Biochemist: The target is a bacterial addiction module antidote protein of the HigA family: MIRVPTHREPTHPGEMLLEEFLQPMDITQRELAAAIHVPYQRINELVNKKRGVTPSTALRLARFFGVSADFWLNLQMRWDLFKAE

The starting binder is a nanobody, numbered sequentially along its chain: EVQLVESGGGLVQPGGSLRLSCAASGRAVRDIDMAWYRQAPGKGRELVAGIYGEDWLKYADSVKGRFTISRDNAKNTLYLQMNSLRPEDTAVYYCVAYVPRLDPYTPGKVTLIQYWGQGTLVTVSS

Predicted structure:
Amino acid sequence: MIRVPTHREPTHPGEMLLEEFLQPMDITQRELAAAIHVPYQRINELVNKKRGVTPSTALRLARFFGVSADFWLNLQMRWDLFKAE
Amino acid sequence: EVQLVESGGGLVQPGGSLRLSCAASGRAVRDIDMAWYRQAPGKGRELVAGIYGEDWLKYADSVKGRFTISRDNAKNTLYLQMNSLRPEDTAVYYCVAYVPRLDPYTPGKVTLIQYWGQGTLVTVSS
Repeated sequence: MIRVPTHREPTHPGEMLLEEFLQPMDITQRELAAAIHVPYQRINELVNKKRGVTPSTALRLARFFGVSADFWLNLQMRWDLFKAE
Repeated sequence: EVQLVESGGGLVQPGGSLRLSCAASGRAVRDIDMAWYRQAPGKGRELVAGIYGEDWLKYADSVKGRFTISRDNAKNTLYLQMNSLRPEDTAVYYCVAYVPRLDPYTPGKVTLIQYWGQGTLVTVSS
């Protein structure tokens, strides 16, 4: 089969959170939810790409991981633009 | 760039105490997530304790109640106070710092750079 290049899907903020932060740091979704004071289901839905990151969640993630809230919000914006195309 | 230098390991009897230090340079310890990992002979590396965000702490179940992770911002040093040591705590202990960096090749992607110290050996034996 010849692989036909298509639009590159941007990284969803939930995928970034799971693969680049939680897994390397050995933090579970339940632990993160407790640490940043959000319901577990919000983190689970975010990681499974069933929910986007809000400004409130972006600020909490920024404080916990030491990246700006703009980083998380820009991931969400790029995802939303891709899905609207 | 972050450099991490561990110290404080050694030989100690069961029930004894040690304090491990991890002196950091390049970044302030208050601004980065940090952890201690250990690797016993013939085993994989495992998380011992982590300190994330302002003050959220995680401990492995096997050390909870006996070990305490902390930062000293003035000395830019991470500590692991180890009390009630057991033979199964024998391992090389490593300090790690997690520094997010924008991926130079993929816009919007972050790579979590892990800086590791060289490790300090703790031996708990009679």

Structural biologist: Every structure and effect described here comes from computer prediction rather than measurement.

Biochemist: The first step is Gly53Glu, in the binder's CDR2. Should it be adopted or avoided?

Structural biologist: Avoided: predicted binding drops sharply. Gly53 forms a backbone-to-backbone hydrogen bond with the target's Phe64, whereas the glutamate variant has no reliable placement on the target. Such a close backbone approach may leave little room for a side chain, especially a charged one. The starting design remains the running best.

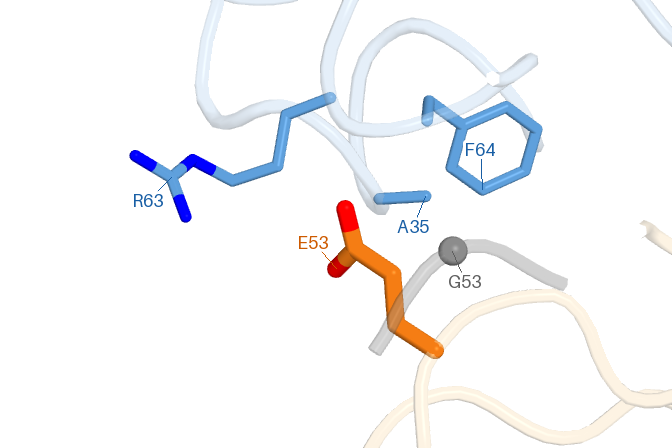
Gly53Glu laid onto the earlier pose near target Ala35, Arg63 and Phe64, with the old residue gray, the new one orange and target residues blue. These views use one predicted model apiece and draw its polar contacts as dashes; the description keeps to bonds found in a majority of the models.

Biochemist: Up, down or flat: how does Trp56Phe, also in CDR2, affect binding?

Structural biologist: About flat, by prediction. Trp56 rests against the target's Glu31, Ala35 and Phe64, and phenylalanine reaches the same residues. A smaller aromatic ring seems enough to cover this helical surface, but it offers no clear gain, so tryptophan stays.

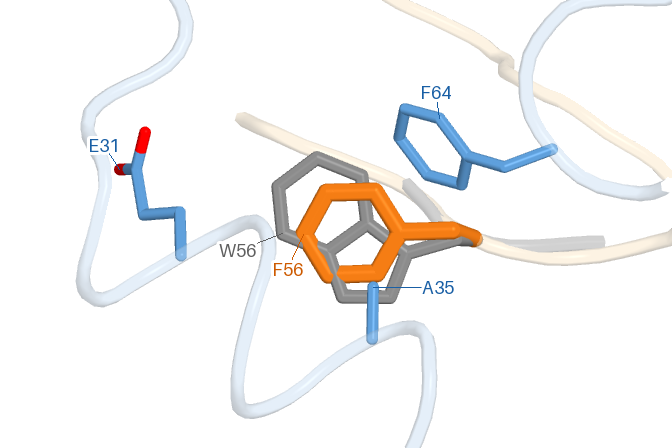
Trp56Phe beside target Glu31, Ala35 and Phe64.

Biochemist: Does Tyr98Leu, in CDR3, make the binder more or less effective?

Structural biologist: Less effective, as modelled. Both tyrosine and leucine touch the target's Met25, but elsewhere binder Lys109 loses target Met16, and binder Leu112 loses target Phe21. I infer that the broad tyrosine ring helps hold the rest of CDR3 in position. Tyr98 is kept.

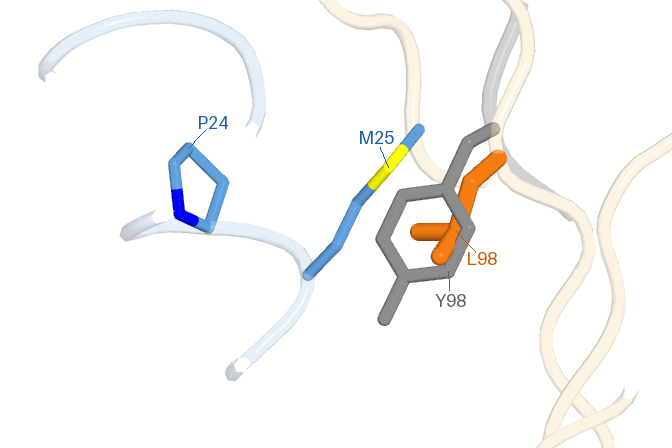
Tyr98Leu with target Pro24 and Met25.

Biochemist: Give a verdict on Trp56Arg in CDR2: tighter, looser or the same?

Structural biologist: Much looser in the prediction, so it is set aside. Tryptophan covers the target's Glu31, Ala35 and Phe64; with arginine, no dependable binding arrangement emerges. Although arginine could in principle pair with Glu31, the tolerance for phenylalanine suggests that an uncharged aromatic face matters more here.

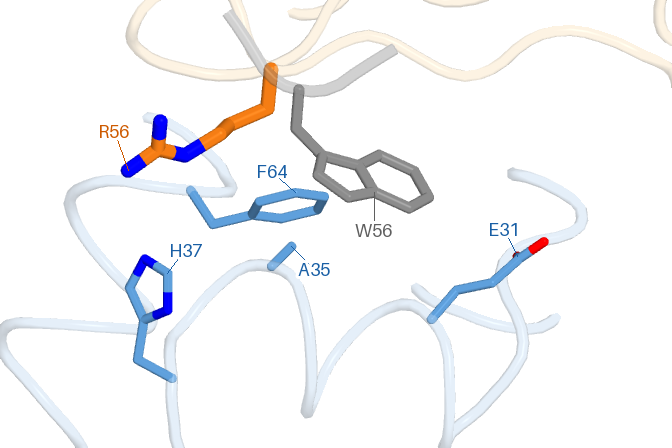
Trp56Arg near target Glu31, Ala35, His37 and Phe64.

Biochemist: Does binding get worse or better with Pro107Arg in CDR3?

Structural biologist: Far worse, the prediction says. The backbone of Pro107 hydrogen-bonds to the target's Arg78, while the variant's position on the target is uncertain. Losing proline's rigidity could reshape the loop, and a positive charge near Arg78 could be repelled, but this step cannot separate those explanations. Proline stays.

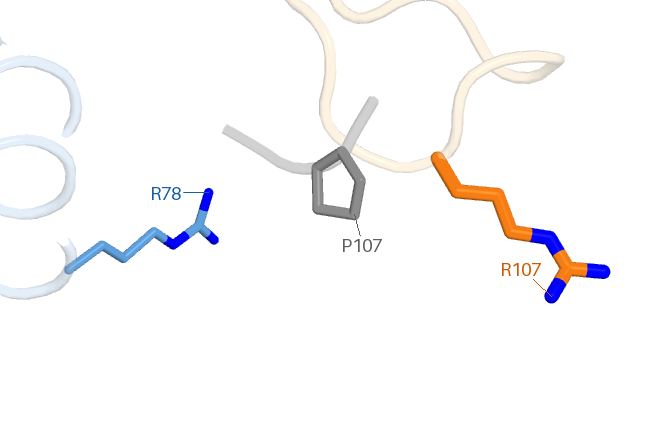
Pro107Arg laid onto the earlier pose beside target Arg78.

Biochemist: Should Gly108Phe, next along CDR3, be adopted or avoided?

Structural biologist: Adopted: it boosts predicted binding and becomes the running best. Glycine only grazes the target's Met16, Phe71, Leu75 and Arg78, whereas phenylalanine settles against Arg78. Arginine's long chain and flat charged end both make good partners for a ring. That packing apparently outweighs the loss of binder Pro107's hydrogen bond to Arg78 and of binder Lys109's contact with target Met16.

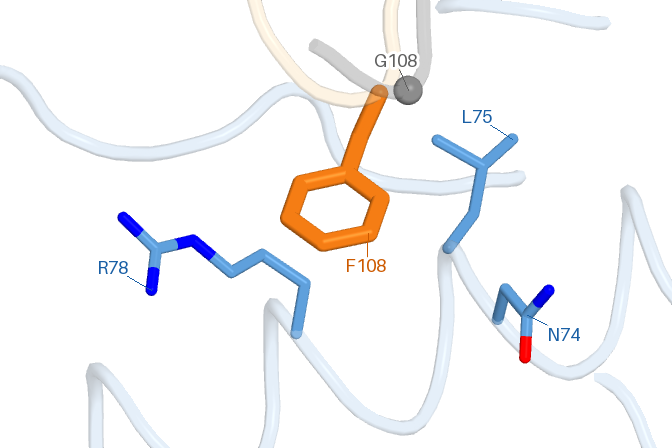
Gly108Phe with target Asn74, Leu75 and Arg78.

Biochemist: Is binding up, down or flat with Pro100Met in CDR3?

Structural biologist: Down, as computed. Pro100 sits against the target's Phe21 and Val67. Methionine keeps both and also reaches target Met25, but binder Leu112 loses its contact with Phe21. The longer side chain may crowd its neighbor, or the loop may miss proline's stiffness. The running best keeps Pro100.

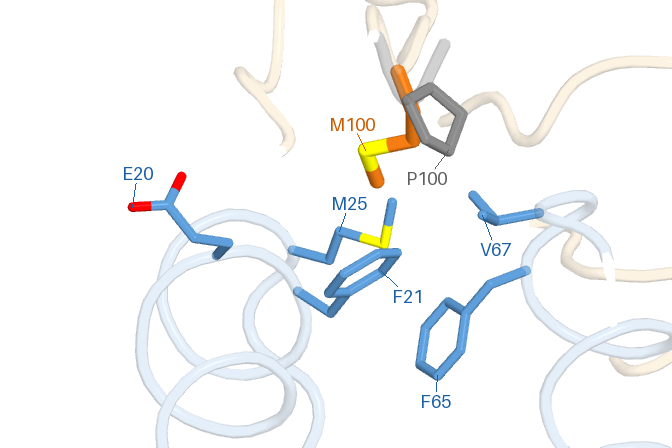
Pro100Met among target Glu20, Phe21, Met25, Phe65 and Val67.

Biochemist: Does Asp55Gly, in CDR2, leave the binder more or less effective?

Structural biologist: More effective, by prediction, and it joins Phe108 in the running best. Neither aspartate nor glycine makes lasting contact with the target, although Asp33 in the binder's CDR1 picks up packing against target Met25. Direct contacts at position 55 do not explain the gain. Glycine might let CDR2 turn with less strain.

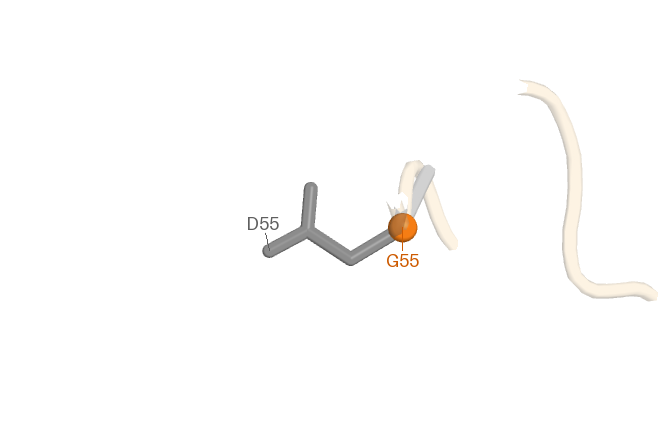
Asp55Gly, with no target residue close enough to be drawn.

Biochemist: What is the verdict on Leu112Arg in CDR3: tighter, looser or the same?

Structural biologist: Predicted binding is much looser. Leu112 lies on the target's Phe21 and Met25. Arginine still touches both, adds target Glu20 and hydrogen-bonds to the backbone of target Phe65, while Tyr37 in the binder's framework stops packing against target Asp26. The new contacts probably cannot repay the cost of pushing a charge into a hydrophobic patch. Leucine stays.

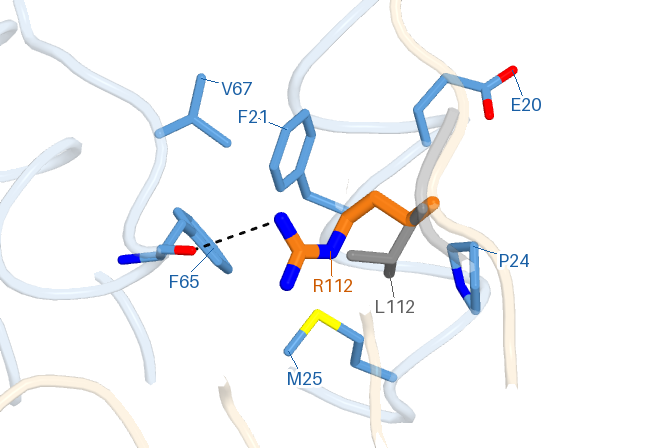
Leu112Arg among target Glu20, Phe21, Met25 and Phe65.

Biochemist: Can you tell me whether binding gets worse or better with Val110Ile in CDR3?

Structural biologist: Most likely neither, going by the prediction. Val110 nestles among the target's Met16, Phe21 and Phe71, and isoleucine extends that set to Val67. The patch seems to accept a slightly larger branched hydrophobic residue without rewarding it, so valine is retained.

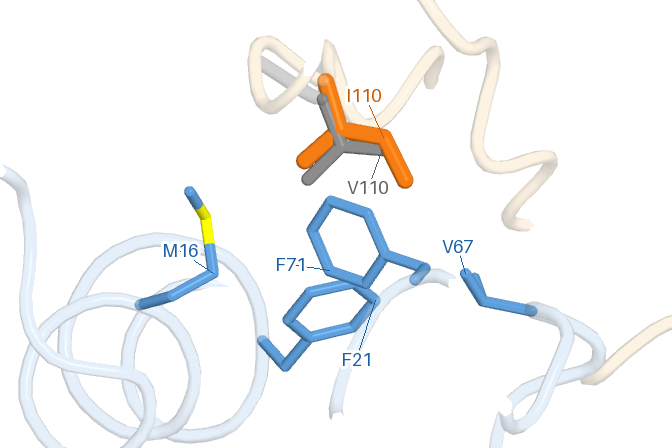
Val110Ile with target Met16, Phe21, Val67 and Phe71.

Biochemist: Should Phe108Leu, in CDR3, be adopted or avoided?

Structural biologist: Neither is called for, since it is predicted to be roughly neutral. In the running best, Phe108 contacts the target's Asn74 and Arg78; leucine touches those and Leu75. This suggests that the advantage over glycine comes from hydrophobic bulk and does not require a ring. Phe108 carries forward.

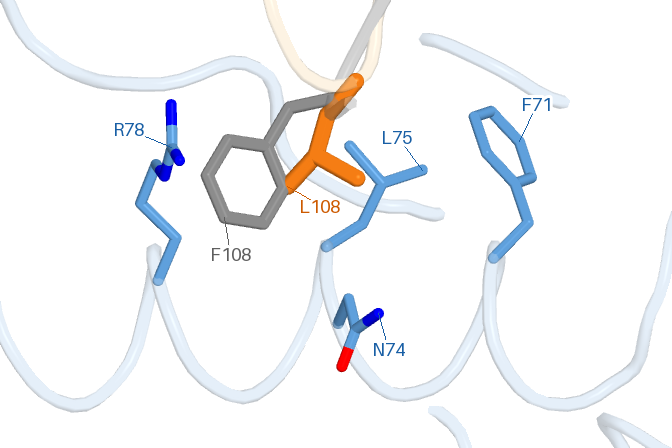
Phe108Leu beside target Phe71, Asn74, Leu75 and Arg78.

Biochemist: Up, down or flat for Tyr52Phe in CDR2?

Structural biologist: Essentially flat, as modelled. Either ring lies against the target's Met25, Ile27 and Phe64. These are all nonpolar side chains, so the ring probably does the work, with little help from tyrosine's hydroxyl. The running best is unchanged.

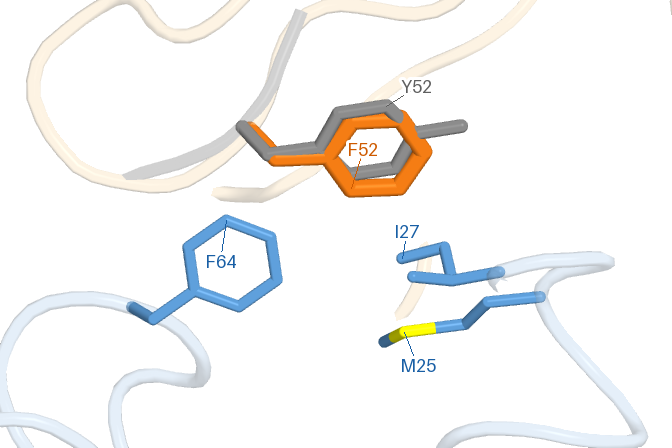
Tyr52Phe with target Met25, Ile27 and Phe64.

Biochemist: Does Gly53Asp, in CDR2, render the binder more or less effective?

Structural biologist: Far less effective in the prediction. Glycine's backbone is hydrogen-bonded to that of target Phe64, and with aspartate the complex cannot be placed with any certainty. This echoes glutamate, so shortening the side chain is no remedy. Both replacements are acidic, however, which leaves open whether charge, bulk or backbone shape is responsible. Gly53 stays.

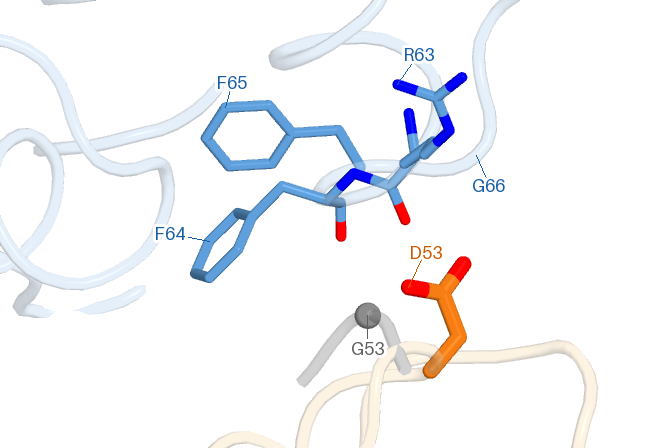
Gly53Asp laid onto the earlier pose near target Arg63, Phe64, Phe65 and Gly66.

Biochemist: Your verdict on Thr106Asp in CDR3: tighter, looser or the same?

Structural biologist: Tighter, by prediction, and it enters the running best alongside Gly55 and Phe108. Threonine has no consistent contact with the target, while aspartate just brushes target Arg78. Attraction between opposite charges is a plausible reason, but the contact is marginal and no salt bridge appears.

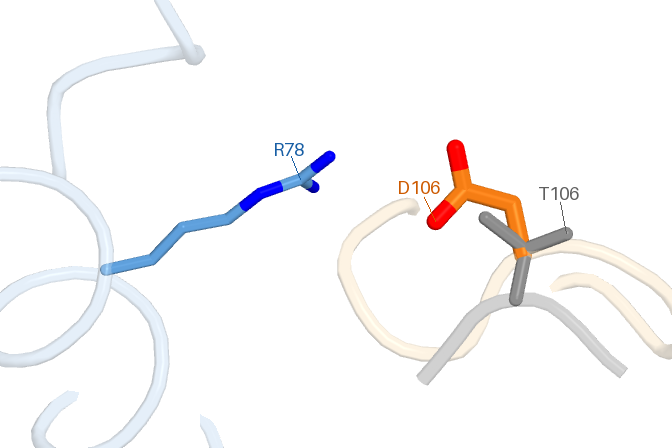
Thr106Asp near target Arg78.

Biochemist: Does binding get worse or better with Val110Lys in CDR3?

Structural biologist: Worse, as computed. Of valine's target partners, Met16, Phe21 and Phe71, lysine keeps only Phe71. The binder's Pro100, Leu102 and Phe108 also lose contact with target Phe21, Phe71 and Leu75, respectively. Binder Lys109 gains packing against target Met16 and Glu20, plus a salt bridge to Glu20. The loop seems to shift to accommodate the new charge at the expense of its hydrophobic fit, and Val110 is kept.

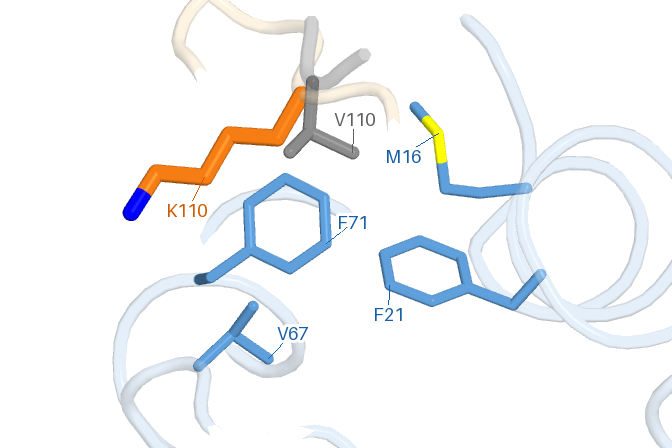
Val110Lys with target Met16, Phe21, Val67 and Phe71.

Biochemist: With Asp106 now in place, should Val110Ile be adopted or avoided?

Structural biologist: There is no strong case either way; predicted binding is again about the same. Isoleucine preserves valine's contacts with target Met16, Phe21 and Phe71 and adds Val67. Set beside lysine, this suggests that staying nonpolar matters more than a small change in size. Valine remains.

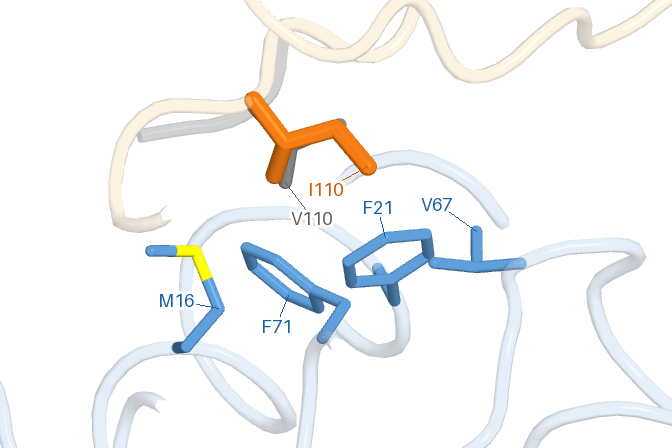
Val110Ile beside target Met16, Phe21, Val67 and Phe71.

Biochemist: Up, down or flat: what does Leu112Asp, in CDR3, do to binding?

Structural biologist: Predicted binding goes down steeply. Leucine covers the target's Phe21 and Met25, whereas the aspartate variant yields no trustworthy arrangement of the complex. Charges of both signs fare badly here, which points to a need for a nonpolar side chain. Leu112 stays.

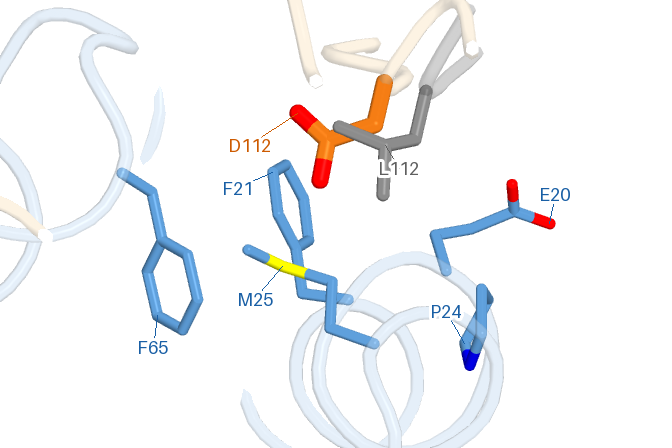
Leu112Asp laid onto the earlier pose near target Glu20, Phe21, Pro24, Met25 and Phe65.

Biochemist: Which design comes out best overall?

Structural biologist: The one carrying the mutations Asp55Gly, Thr106Asp and Gly108Phe. It is predicted to bind far better than the start, and its interface is modelled with confidence. Its sequence is: EVQLVESGGGLVQPGGSLRLSCAASGRAVRDIDMAWYRQAPGKGRELVAGIYGEGWLKYADSVKGRFTISRDNAKNTLYLQMNSLRPEDTAVYYCVAYVPRLDPYDPFKVTLIQYWGQGTLVTVSS

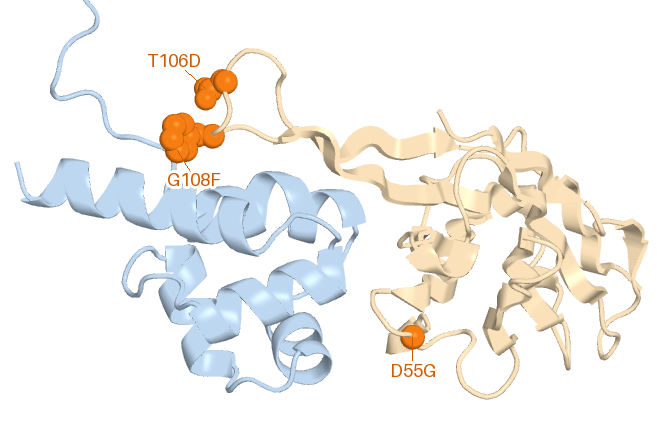
The final complex, with the target pale blue, the binder pale orange and the changes Asp55Gly, Thr106Asp and Gly108Phe as orange spheres.

Biochemist: What does this target want from a binder?

Structural biologist: The predictions favor nonpolar cover for its hydrophobic helical surface. In CDR3, that means proline at 100 against target Phe21 and Val67, valine or isoleucine at 110 against Met16, Phe21 and Phe71, and leucine at 112 against Phe21 and Met25. Tyrosine is preferred to leucine at 98, and phenylalanine or leucine at 108 supplies bulk near target Asn74, Leu75 and Arg78. In CDR2, they favor aromatic rings around target Phe64: tyrosine or phenylalanine at 52, and tryptophan or phenylalanine at 56.

They also favor binder Gly53, Gly55 and Pro107, possibly for loop shape, and Asp106 near the positive charge of target Arg78. Binder Tyr37 and Lys58 hydrogen-bond to target Asp26, and Lys58 forms a salt bridge with target Glu31, though no step tests their importance.

The predictions argue against methionine at binder position 100 and, above all, against charges where the binder meets the target closely: an acid at 53, arginine at 56 or 107, lysine at 110, and either arginine or aspartate at 112.